# Mutating a minibinder against a phage tail assembly chaperone-like protein

The binder covered one face of a target helix and a neighbouring proline-containing loop. This surface had acidic residues at both ends and a nonpolar middle rich in alanine. It belonged to a phage tail assembly chaperone-like domain-containing protein from *Ketogulonicigenium vulgare*, and the sequence shown may be one domain of that protein.

Target sequence: MTVVNIEIRDAAGTVLNRIAVEESDAPQFVPEGGSFAVLGAASAAMDGLRAERDRRLAASDRYVLPDYPQSDEARVAWLAYRQALRDLPEATADPAQLVWPAGPG

Starting minibinder, 88 residues: SDKDLEKEVDLKEFAKEALKEVEKNVKKKHQKVVKKQIRTILEDSDINGSGTISAKKLLKIAEFLKGVYPAQNISFFMKLLKEYVKKQ

Structure prediction before any mutation:
């Protein structure tokens, strides 16, 4: 059984809702004359992306400590790295095509 | 030239020029991402709070970033910086 995200439309084509349901249950949510479209497996890939991103942020915490022994240039690069990580969920149109930023230098 | 590397770069002025160059030279579908990358680099590069940084230090920051951003975007940034300081 697969939970999927679906988009539900009425007979006029207006989007009524986007919900996570068992794929086999999807037809029961469709109004008379309406339709649904499967958008993909429910959020598991994005949850995994966010979890890995958070792990990489935590792994880099030391490089942004005020007294970590590194050049100013390296510190700026670590700040940019961490921003790229924070931006990944919104920047990633296709999680299957995800390229993780490497650490500085 | 090596003399260009010692020049101080006004970060707000360079950002303005660099973003114009993105609009001219980068395909529209990529512009938002490239502009964000440039803004992030330059906002974080104001190490002393003075609004300026030497071209040498800014190039060194860019070198560290080759793994963080696509290498072609960093090469583009470095090209823009070198052209900017040459005109100063």
């Amino acid at each position: 059984m697969t939970v999927v995200n679906i988009e539900i439309r009425d007979a006029a084509g207006t989007v009524l809702n986007r919900i996570a349901v068992e794929e086999s249950d999807a037809p029961q949510f469709v109004p008379e004359g309406g339709s649904f479209a499967v958008l993909g497996a429910a959020s598991a890939a994005m949850d995994g992306l966010r979890a890995e991103r958070d792990r990489r942020l935590a792994a880099s915490d030391r490089y942004v400590l005020p007294d970590y022994p590194q050049s100013d240039e390296a510190r700026v690069a670590w700040l940019a790295y961490r921003q790229a990580l924070r931006d990944l969920p919104e920047a990633t149109a296709d999680p299957a095509q995800l390229v993780w930023p490497a650490g500085p230098g | 030239s090596d003399k260009d590397l010692e020049k101080e770069v006004d970060l707000k002025e360079f950002a303005k020029e660099a973003l114009k160059e993105v609009e001219k030279n980068v395909k529209k579908k990529h512009q938002k991402v490239v502009k964000k990358q440039i803004r992030t680099i330059l906002e974080d590069s104001d190490i002393n709070g003075s609004g300026t940084i030497s071209a040498k230090k800014l190039l060194k920051i860019a070198e560290f970033l080759k793994g963080v951003y696509p290498a072609q975007n960093i090469s583009f940034f470095m090209k823009l910086l070198k052209e900017y300081v040459k005109k100063q």

All structures were computer models, and the effects on binding were predicted from them rather than measured.

In the starting model, binder helix 3 placed K36 in a salt bridge with target D87, T40 against A80 and Q83, and D44 against L79. Binder I47, in the next loop, lay on target D72 and V76. Binder helix 4 spread K60, I61, F64 and L65 across target E73, A74, V76 and A77, and the loop after it brought G67, V68 and Y69 to target A80, Y81, A102 and P104.

Each round mutated the template, meaning the best design up to that point, and was compared with it.

## Round 1: K60Y

K60Y was predicted to bind far more weakly than the starting design. Binder K60 had rested against target E73, and with tyrosine there the complex could not be modelled reliably. A rigid aromatic ring may have fitted poorly beside the glutamate, where a flexible lysine could adjust.

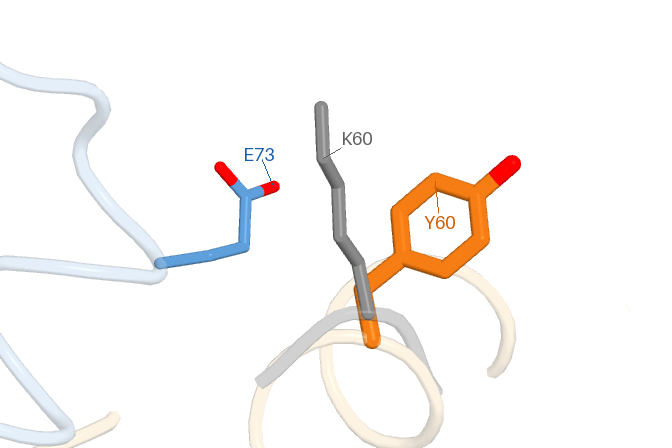
Close-up of K60Y beside target E73, with the old side chain in gray, the new one in orange and the target residue in blue. Only one of the repeated predictions is pictured each time, with dashes for its possible hydrogen bonds; only those that persist from model to model count as bonds in the text.

## Round 2: K57Y + V68M

K57Y + V68M came out far behind in the prediction. Binder K57 had only grazed target E73, while V68 had sat against target Y81 and P104. The variant had no dependable placement on the target. Either the loss of positive charge or the longer methionine could have been responsible.

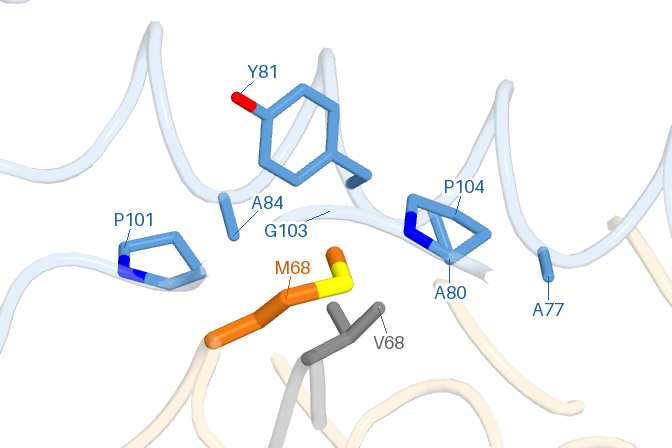
V68M with target residues including A80, Y81, P101 and P104.

## Round 3: G67L

G67L was expected to reduce affinity. The binder's loop glycine had formed a backbone hydrogen bond with target A102, which leucine exchanged for contact with P104. Binder K57 and K60 gained salt bridges to target D72 and E73, respectively, but F64 lost its backbone hydrogen bond to target G105, and T40 and I47 lost some packing. Glycine's flexibility probably helped the two backbones meet.

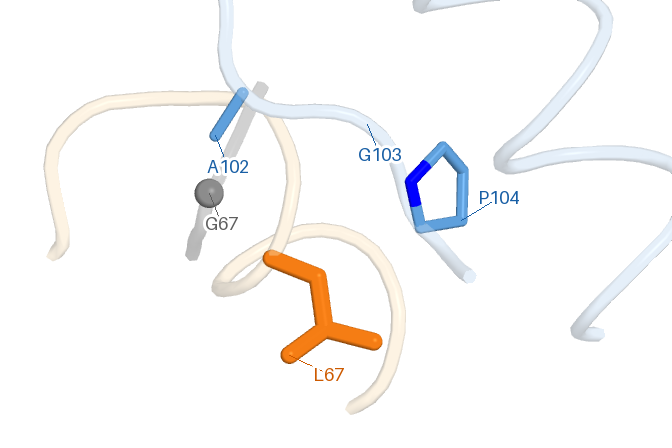
G67L with target A102, G103 and P104.

## Round 4: K57G + Y69H

K57G + Y69H was predicted to be severely damaging. Binder Y69 had covered target A80, and K57 had lain at the edge of E73. No trustworthy arrangement emerged for the variant. Glycine may have loosened binder helix 4, or the smaller, more polar histidine may have covered the alanine less well.

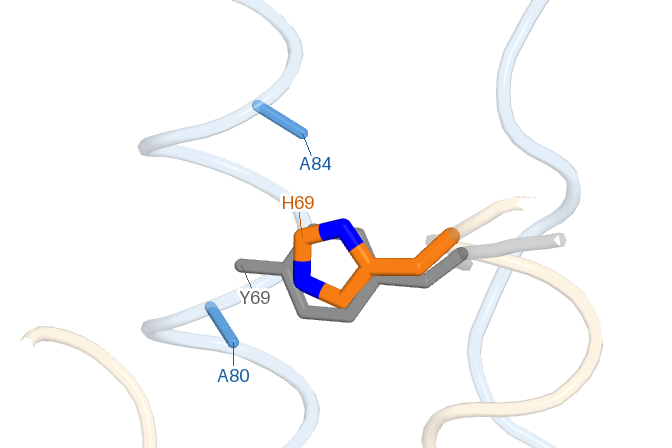
Y69H near target A80 and A84.

## Round 5: S45W + I61Y

S45W + I61Y was expected to hurt binding greatly. Binder S45, in helix 3, had just brushed target V76, whereas I61 had fitted against both E73 and V76. The variant's position on the target was uncertain. Both mutations added bulk near the same valine, which made crowding a plausible cause.

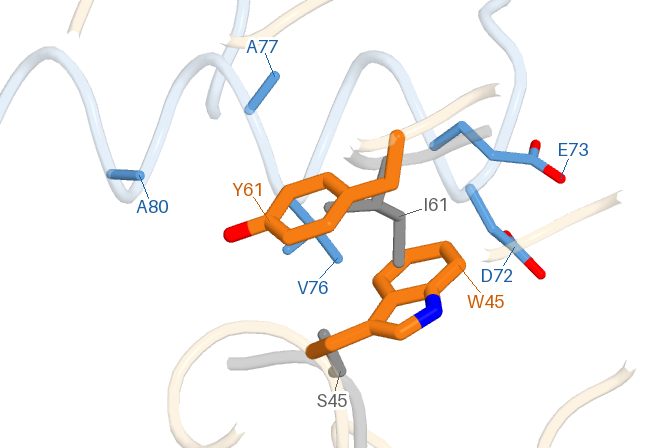
S45W and I61Y with target D72, E73, V76, A77 and A80.

## Round 6: K57E + I61K

With K57E + I61K, the design was predicted to bind much more weakly. No reliable complex was obtained, so only the old contacts offered clues. K57E put a negative charge near target E73, and I61K put a charged group where isoleucine had met the nonpolar target V76. Either could have been costly.

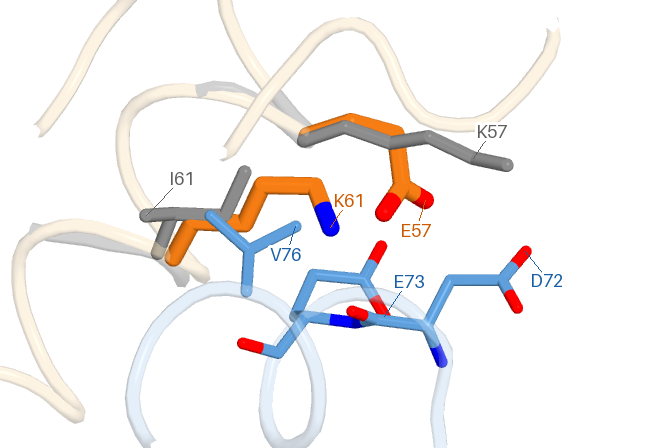
K57E and I61K, laid onto the template's pose, with target D72, E73 and V76.

## Round 7: F64Y + L65I

F64Y + L65I came out behind in the prediction. Binder Y64 kept the phenylalanine's contacts with target E73, A74 and G105 but lost A77. Binder I65 still touched target A77 and also reached A80, and K57 gained a salt bridge to target D72. With gains alongside the loss, the contacts did not clearly explain the decline.

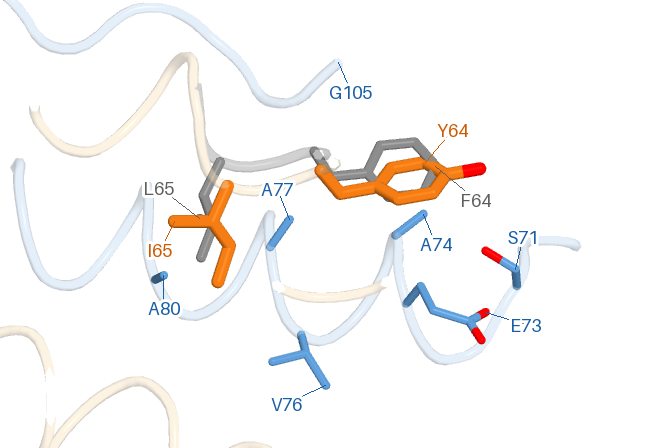
F64Y and L65I with target residues including E73, A74, A77, A80 and G105.

## Round 8: I47V + I61E

I47V + I61E was expected to reduce affinity sharply. Both binder isoleucines had touched target V76, with I47 also on D72 and I61 on E73. The variant could not be placed with confidence. Glutamate at 61 may have been repelled by target E73, and the shorter valine may have thinned the packing.

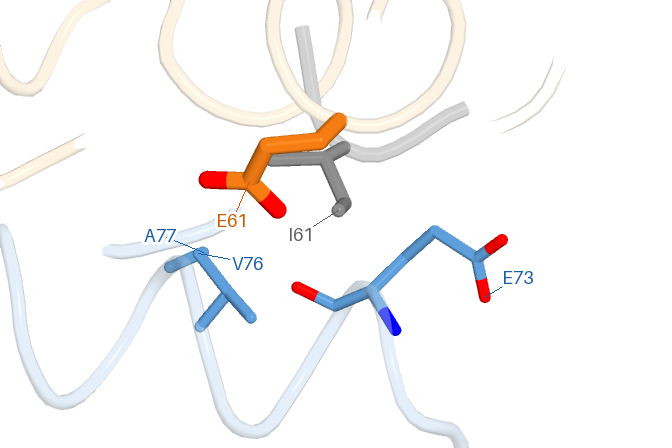
I61E with target E73, V76 and A77.

## Round 9: K57E + L65E

K57E + L65E was predicted to be highly damaging, leaving the starting design as the template. Binder L65 had lain on target A77, whose methyl group offers nothing to stabilize a charge. The modelling gave no convincing complex, perhaps because of that mismatch or because E57 faced the target's acidic end.

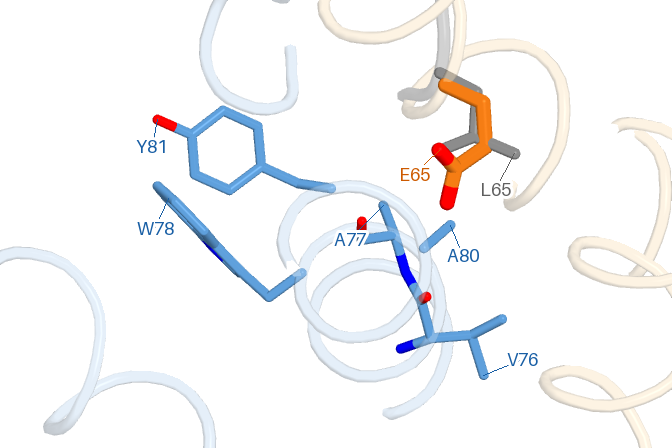
L65E, laid onto the template's pose, with target V76, A77, W78, A80 and Y81.

## Round 10: K60S + F64H

K60S + F64H was predicted to bind more tightly, and the variant became the template. Like the lysine, binder S60 touched target E73, but it added a hydrogen bond to it. Binder H64 retained contact with target E73 while giving up those with A74, A77 and G105, and I47 left target V76. Binder K57 now lay against target D72 and E73 and gained a salt bridge to D72.

The smaller polar side chains may have let helix 4 settle against the acidic patch, although neither mutation could be credited alone.

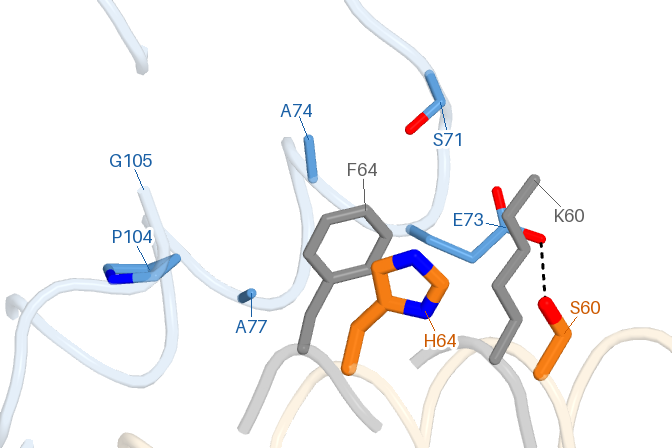
K60S and F64H with target residues including E73, A74, A77 and G105.

## Round 11: H64P + L65F

H64P + L65F came out far behind the new template in the prediction. Binder H64 had touched target E73 and L65 had touched A77, but the variant found no well-defined position. Proline lacks a backbone amide hydrogen and may have distorted helix 4, while phenylalanine may have been too large over the alanine.

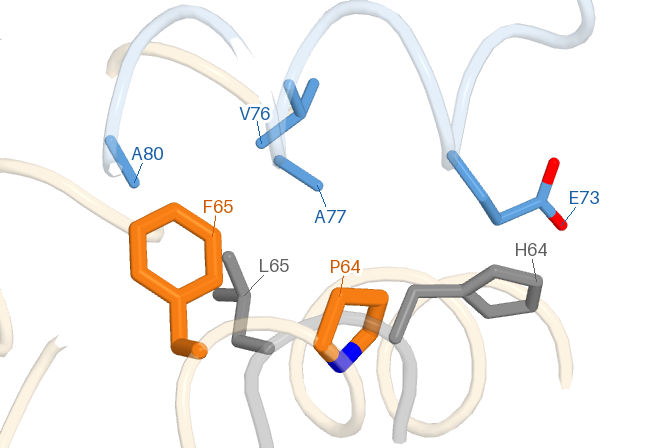
H64P and L65F with target E73, V76, A77 and A80.

## Round 12: S60H

S60H was expected to hurt binding. Histidine still touched target E73, but the hydrogen bond made by the binder's serine was gone. As a single mutation, it suggested that serine contributed in its own right, probably because its short side chain held a hydroxyl at a suitable distance from the glutamate.

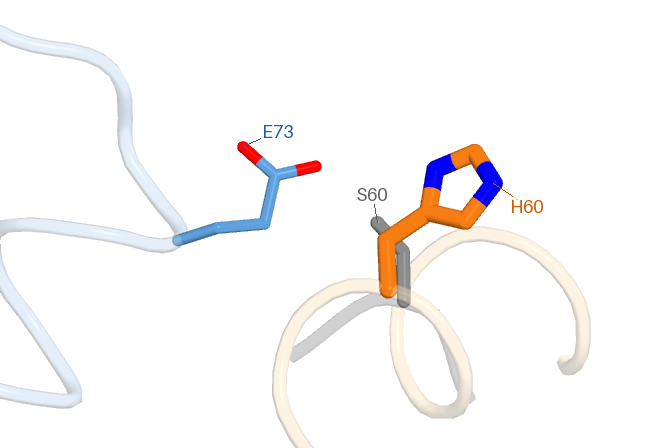
S60H beside target E73.

## Round 13: D44R + K57E

D44R + K57E was predicted to bind more weakly. Binder R44 lay on target L79, as aspartate had. At binder position 57, salt bridges to target D72 and E73 gave way to a negative charge close to E73. Binder S60 also lost its hydrogen bond, and H64 moved from target E73 to A74 and A77. Charge reversal was the likelier cause, though it was not tested alone.

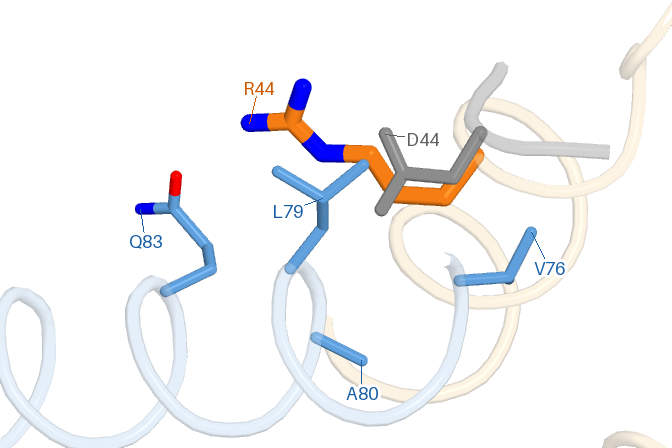
D44R with target V76, L79, A80 and Q83.

## Round 14: S45D + Y69F

S45D + Y69F was expected to reduce affinity greatly. Binder S45 had been at the fringe of target V76, and Y69 had rested on A80. The variant added a charge near the valine and removed the tyrosine hydroxyl. Without a credible model of the complex, it was unclear which mattered more.

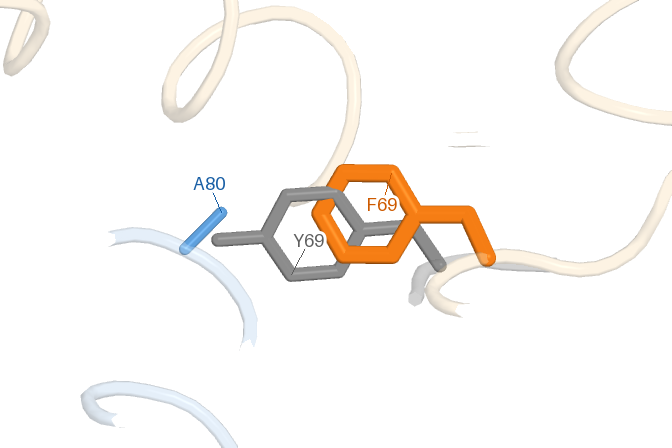
Y69F beside target A80.

## Round 15: S45W

On its own, S45W was predicted to be severely damaging. Although the binder's serine had scarcely met target V76, tryptophan left the binding arrangement unresolved. Little contact did not necessarily mean spare room, and the large indole ring may have obstructed the approach of helix 3.

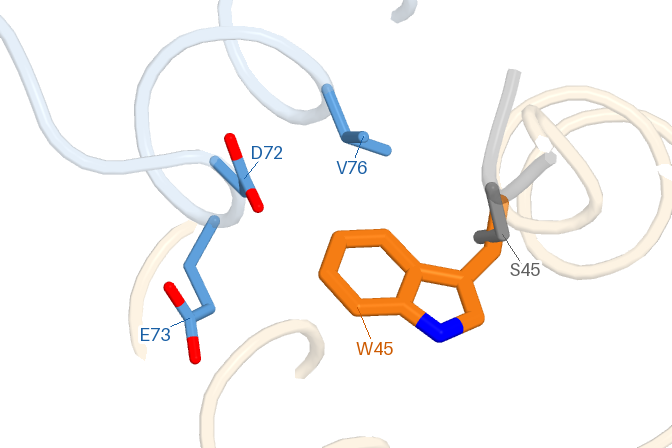
S45W with target D72, E73 and V76.

## Round 16: D44P + S45W

D44P + S45W came out a long way behind in the prediction. Binder P44 touched target V76 instead of L79, and W45 lay against D72 and V76. Binder H64 gained contacts with target A74 and G105, but I47 and K57 lost their packing on target D72, and T40 left Q83. Tryptophan may have displaced its neighbours, and proline may have bent helix 3.

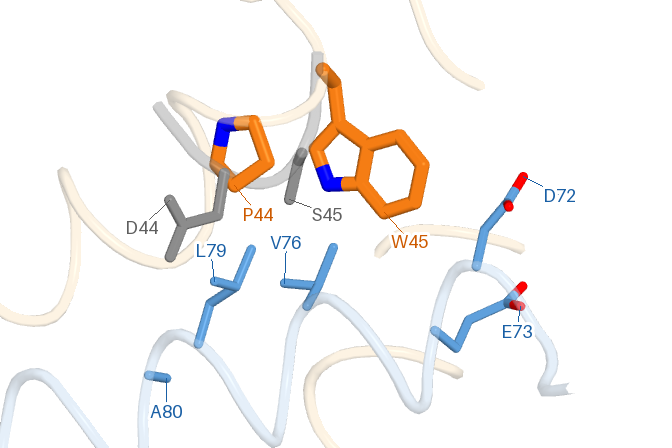
D44P and S45W with target D72, E73, V76, L79 and A80.

## Round 17: D44L

D44L was expected to enhance affinity, and it joined K60S + F64H in the template. The binder's aspartate had held a charge against the hydrocarbon side chain of target L79. Leucine kept that contact and extended to target A80, which binder T40 no longer touched. Similar in shape to aspartate but nonpolar, leucine probably covered this patch without the cost of stripping water from a carboxylate.

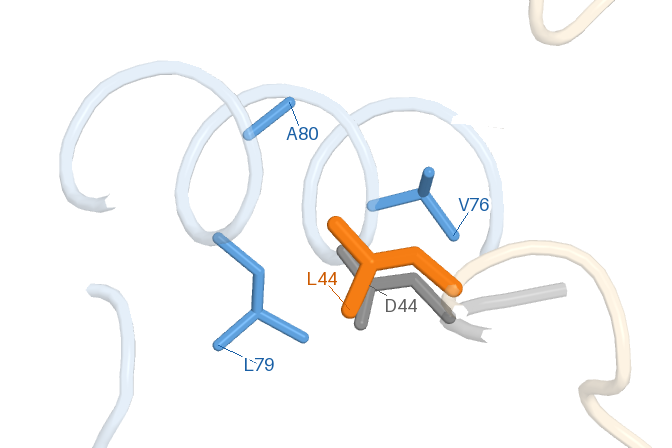
D44L with target V76, L79 and A80.

## Round 18: S45F + L65Y

S45F + L65Y was predicted to bind far more weakly than the updated template. Aromatic rings replaced binder S45, near target V76, and L65, on target A77, and no reliable fit was found. Crowding would agree with the earlier variants that carried large rings at these positions.

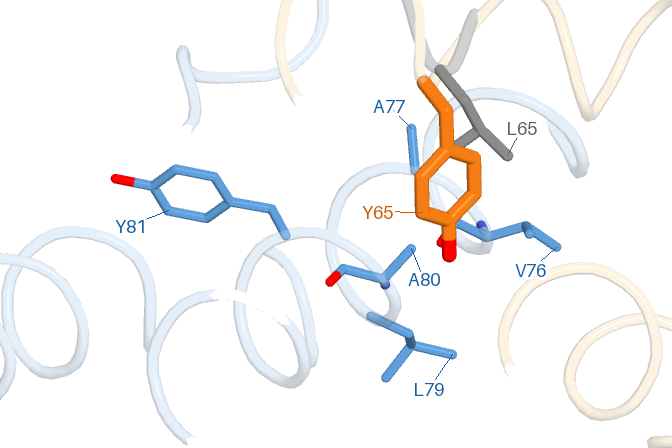
L65Y, laid onto the template's pose, with target V76, A77, L79, A80 and Y81.

## Round 19: H64A

H64A was predicted to be tolerated, with essentially no change in binding, and the template kept histidine. Alanine touched target E73 just as histidine had, so the imidazole ring appeared dispensable. The predicted gain in round 10 may therefore have come from S60, from removing phenylalanine, or from both.

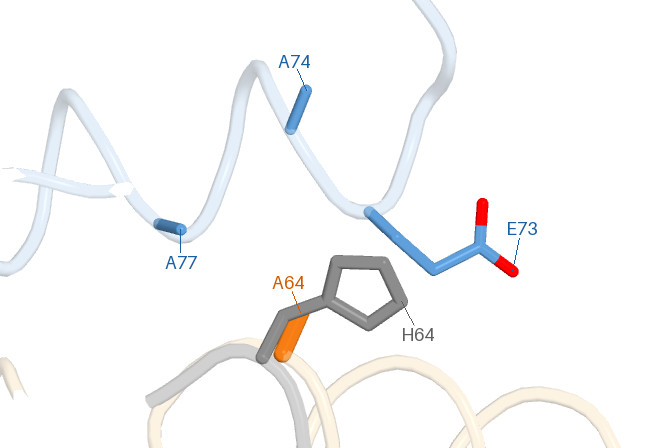
H64A with target E73, A74 and A77.

## Final design: D44L + K60S + F64H

The best design carried D44L + K60S + F64H. It was predicted to bind far more tightly than the starting design, and its interface was modelled with confidence.

Final sequence: SDKDLEKEVDLKEFAKEALKEVEKNVKKKHQKVVKKQIRTILELSDINGSGTISAKKLLSIAEHLKGVYPAQNISFFMKLLKEYVKKQ

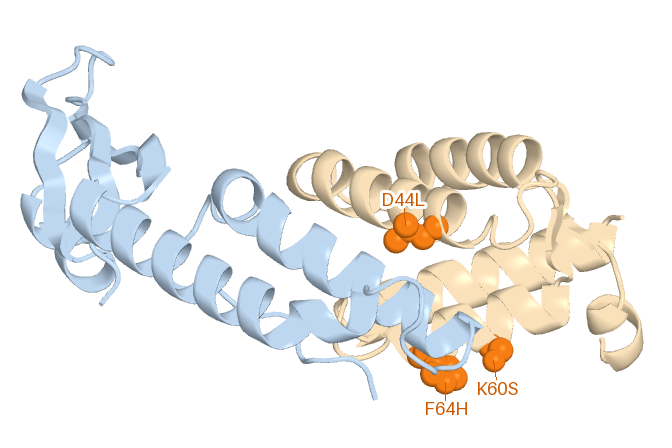
The whole final complex, with the target in pale blue, the binder in pale orange and the side chains changed by D44L + K60S + F64H as orange spheres.

## What the predictions favored on this target

At the acidic end formed by target D72 and E73, the predictions favored lysine at binder position 57 and a small hydrogen-bond donor, serine, at 60. Histidine and alanine served about equally at 64. Every variant that replaced K57 fell behind, although each carried another mutation. At the opposite end, binder K36 paired with target D87 and was never varied.

Across the nonpolar middle, the predictions favored medium-sized aliphatic side chains. The clearest case was binder L44 on target L79 and A80. Binder I61 on target V76 and L65 on A77 fitted the same pattern, on evidence from paired mutations only. In its loops, the best binder retained I47 against target D72, G67 for the backbone hydrogen bond to A102, V68 against A80, Y81 and P104, and Y69 over A80.

The predictions argued most directly against tryptophan at binder position 45, tyrosine or histidine at 60, and leucine at 67. With less certainty about individual causes, they also disfavored glutamate at 57, charged or aromatic residues at 61 and 65, and proline in either interface helix.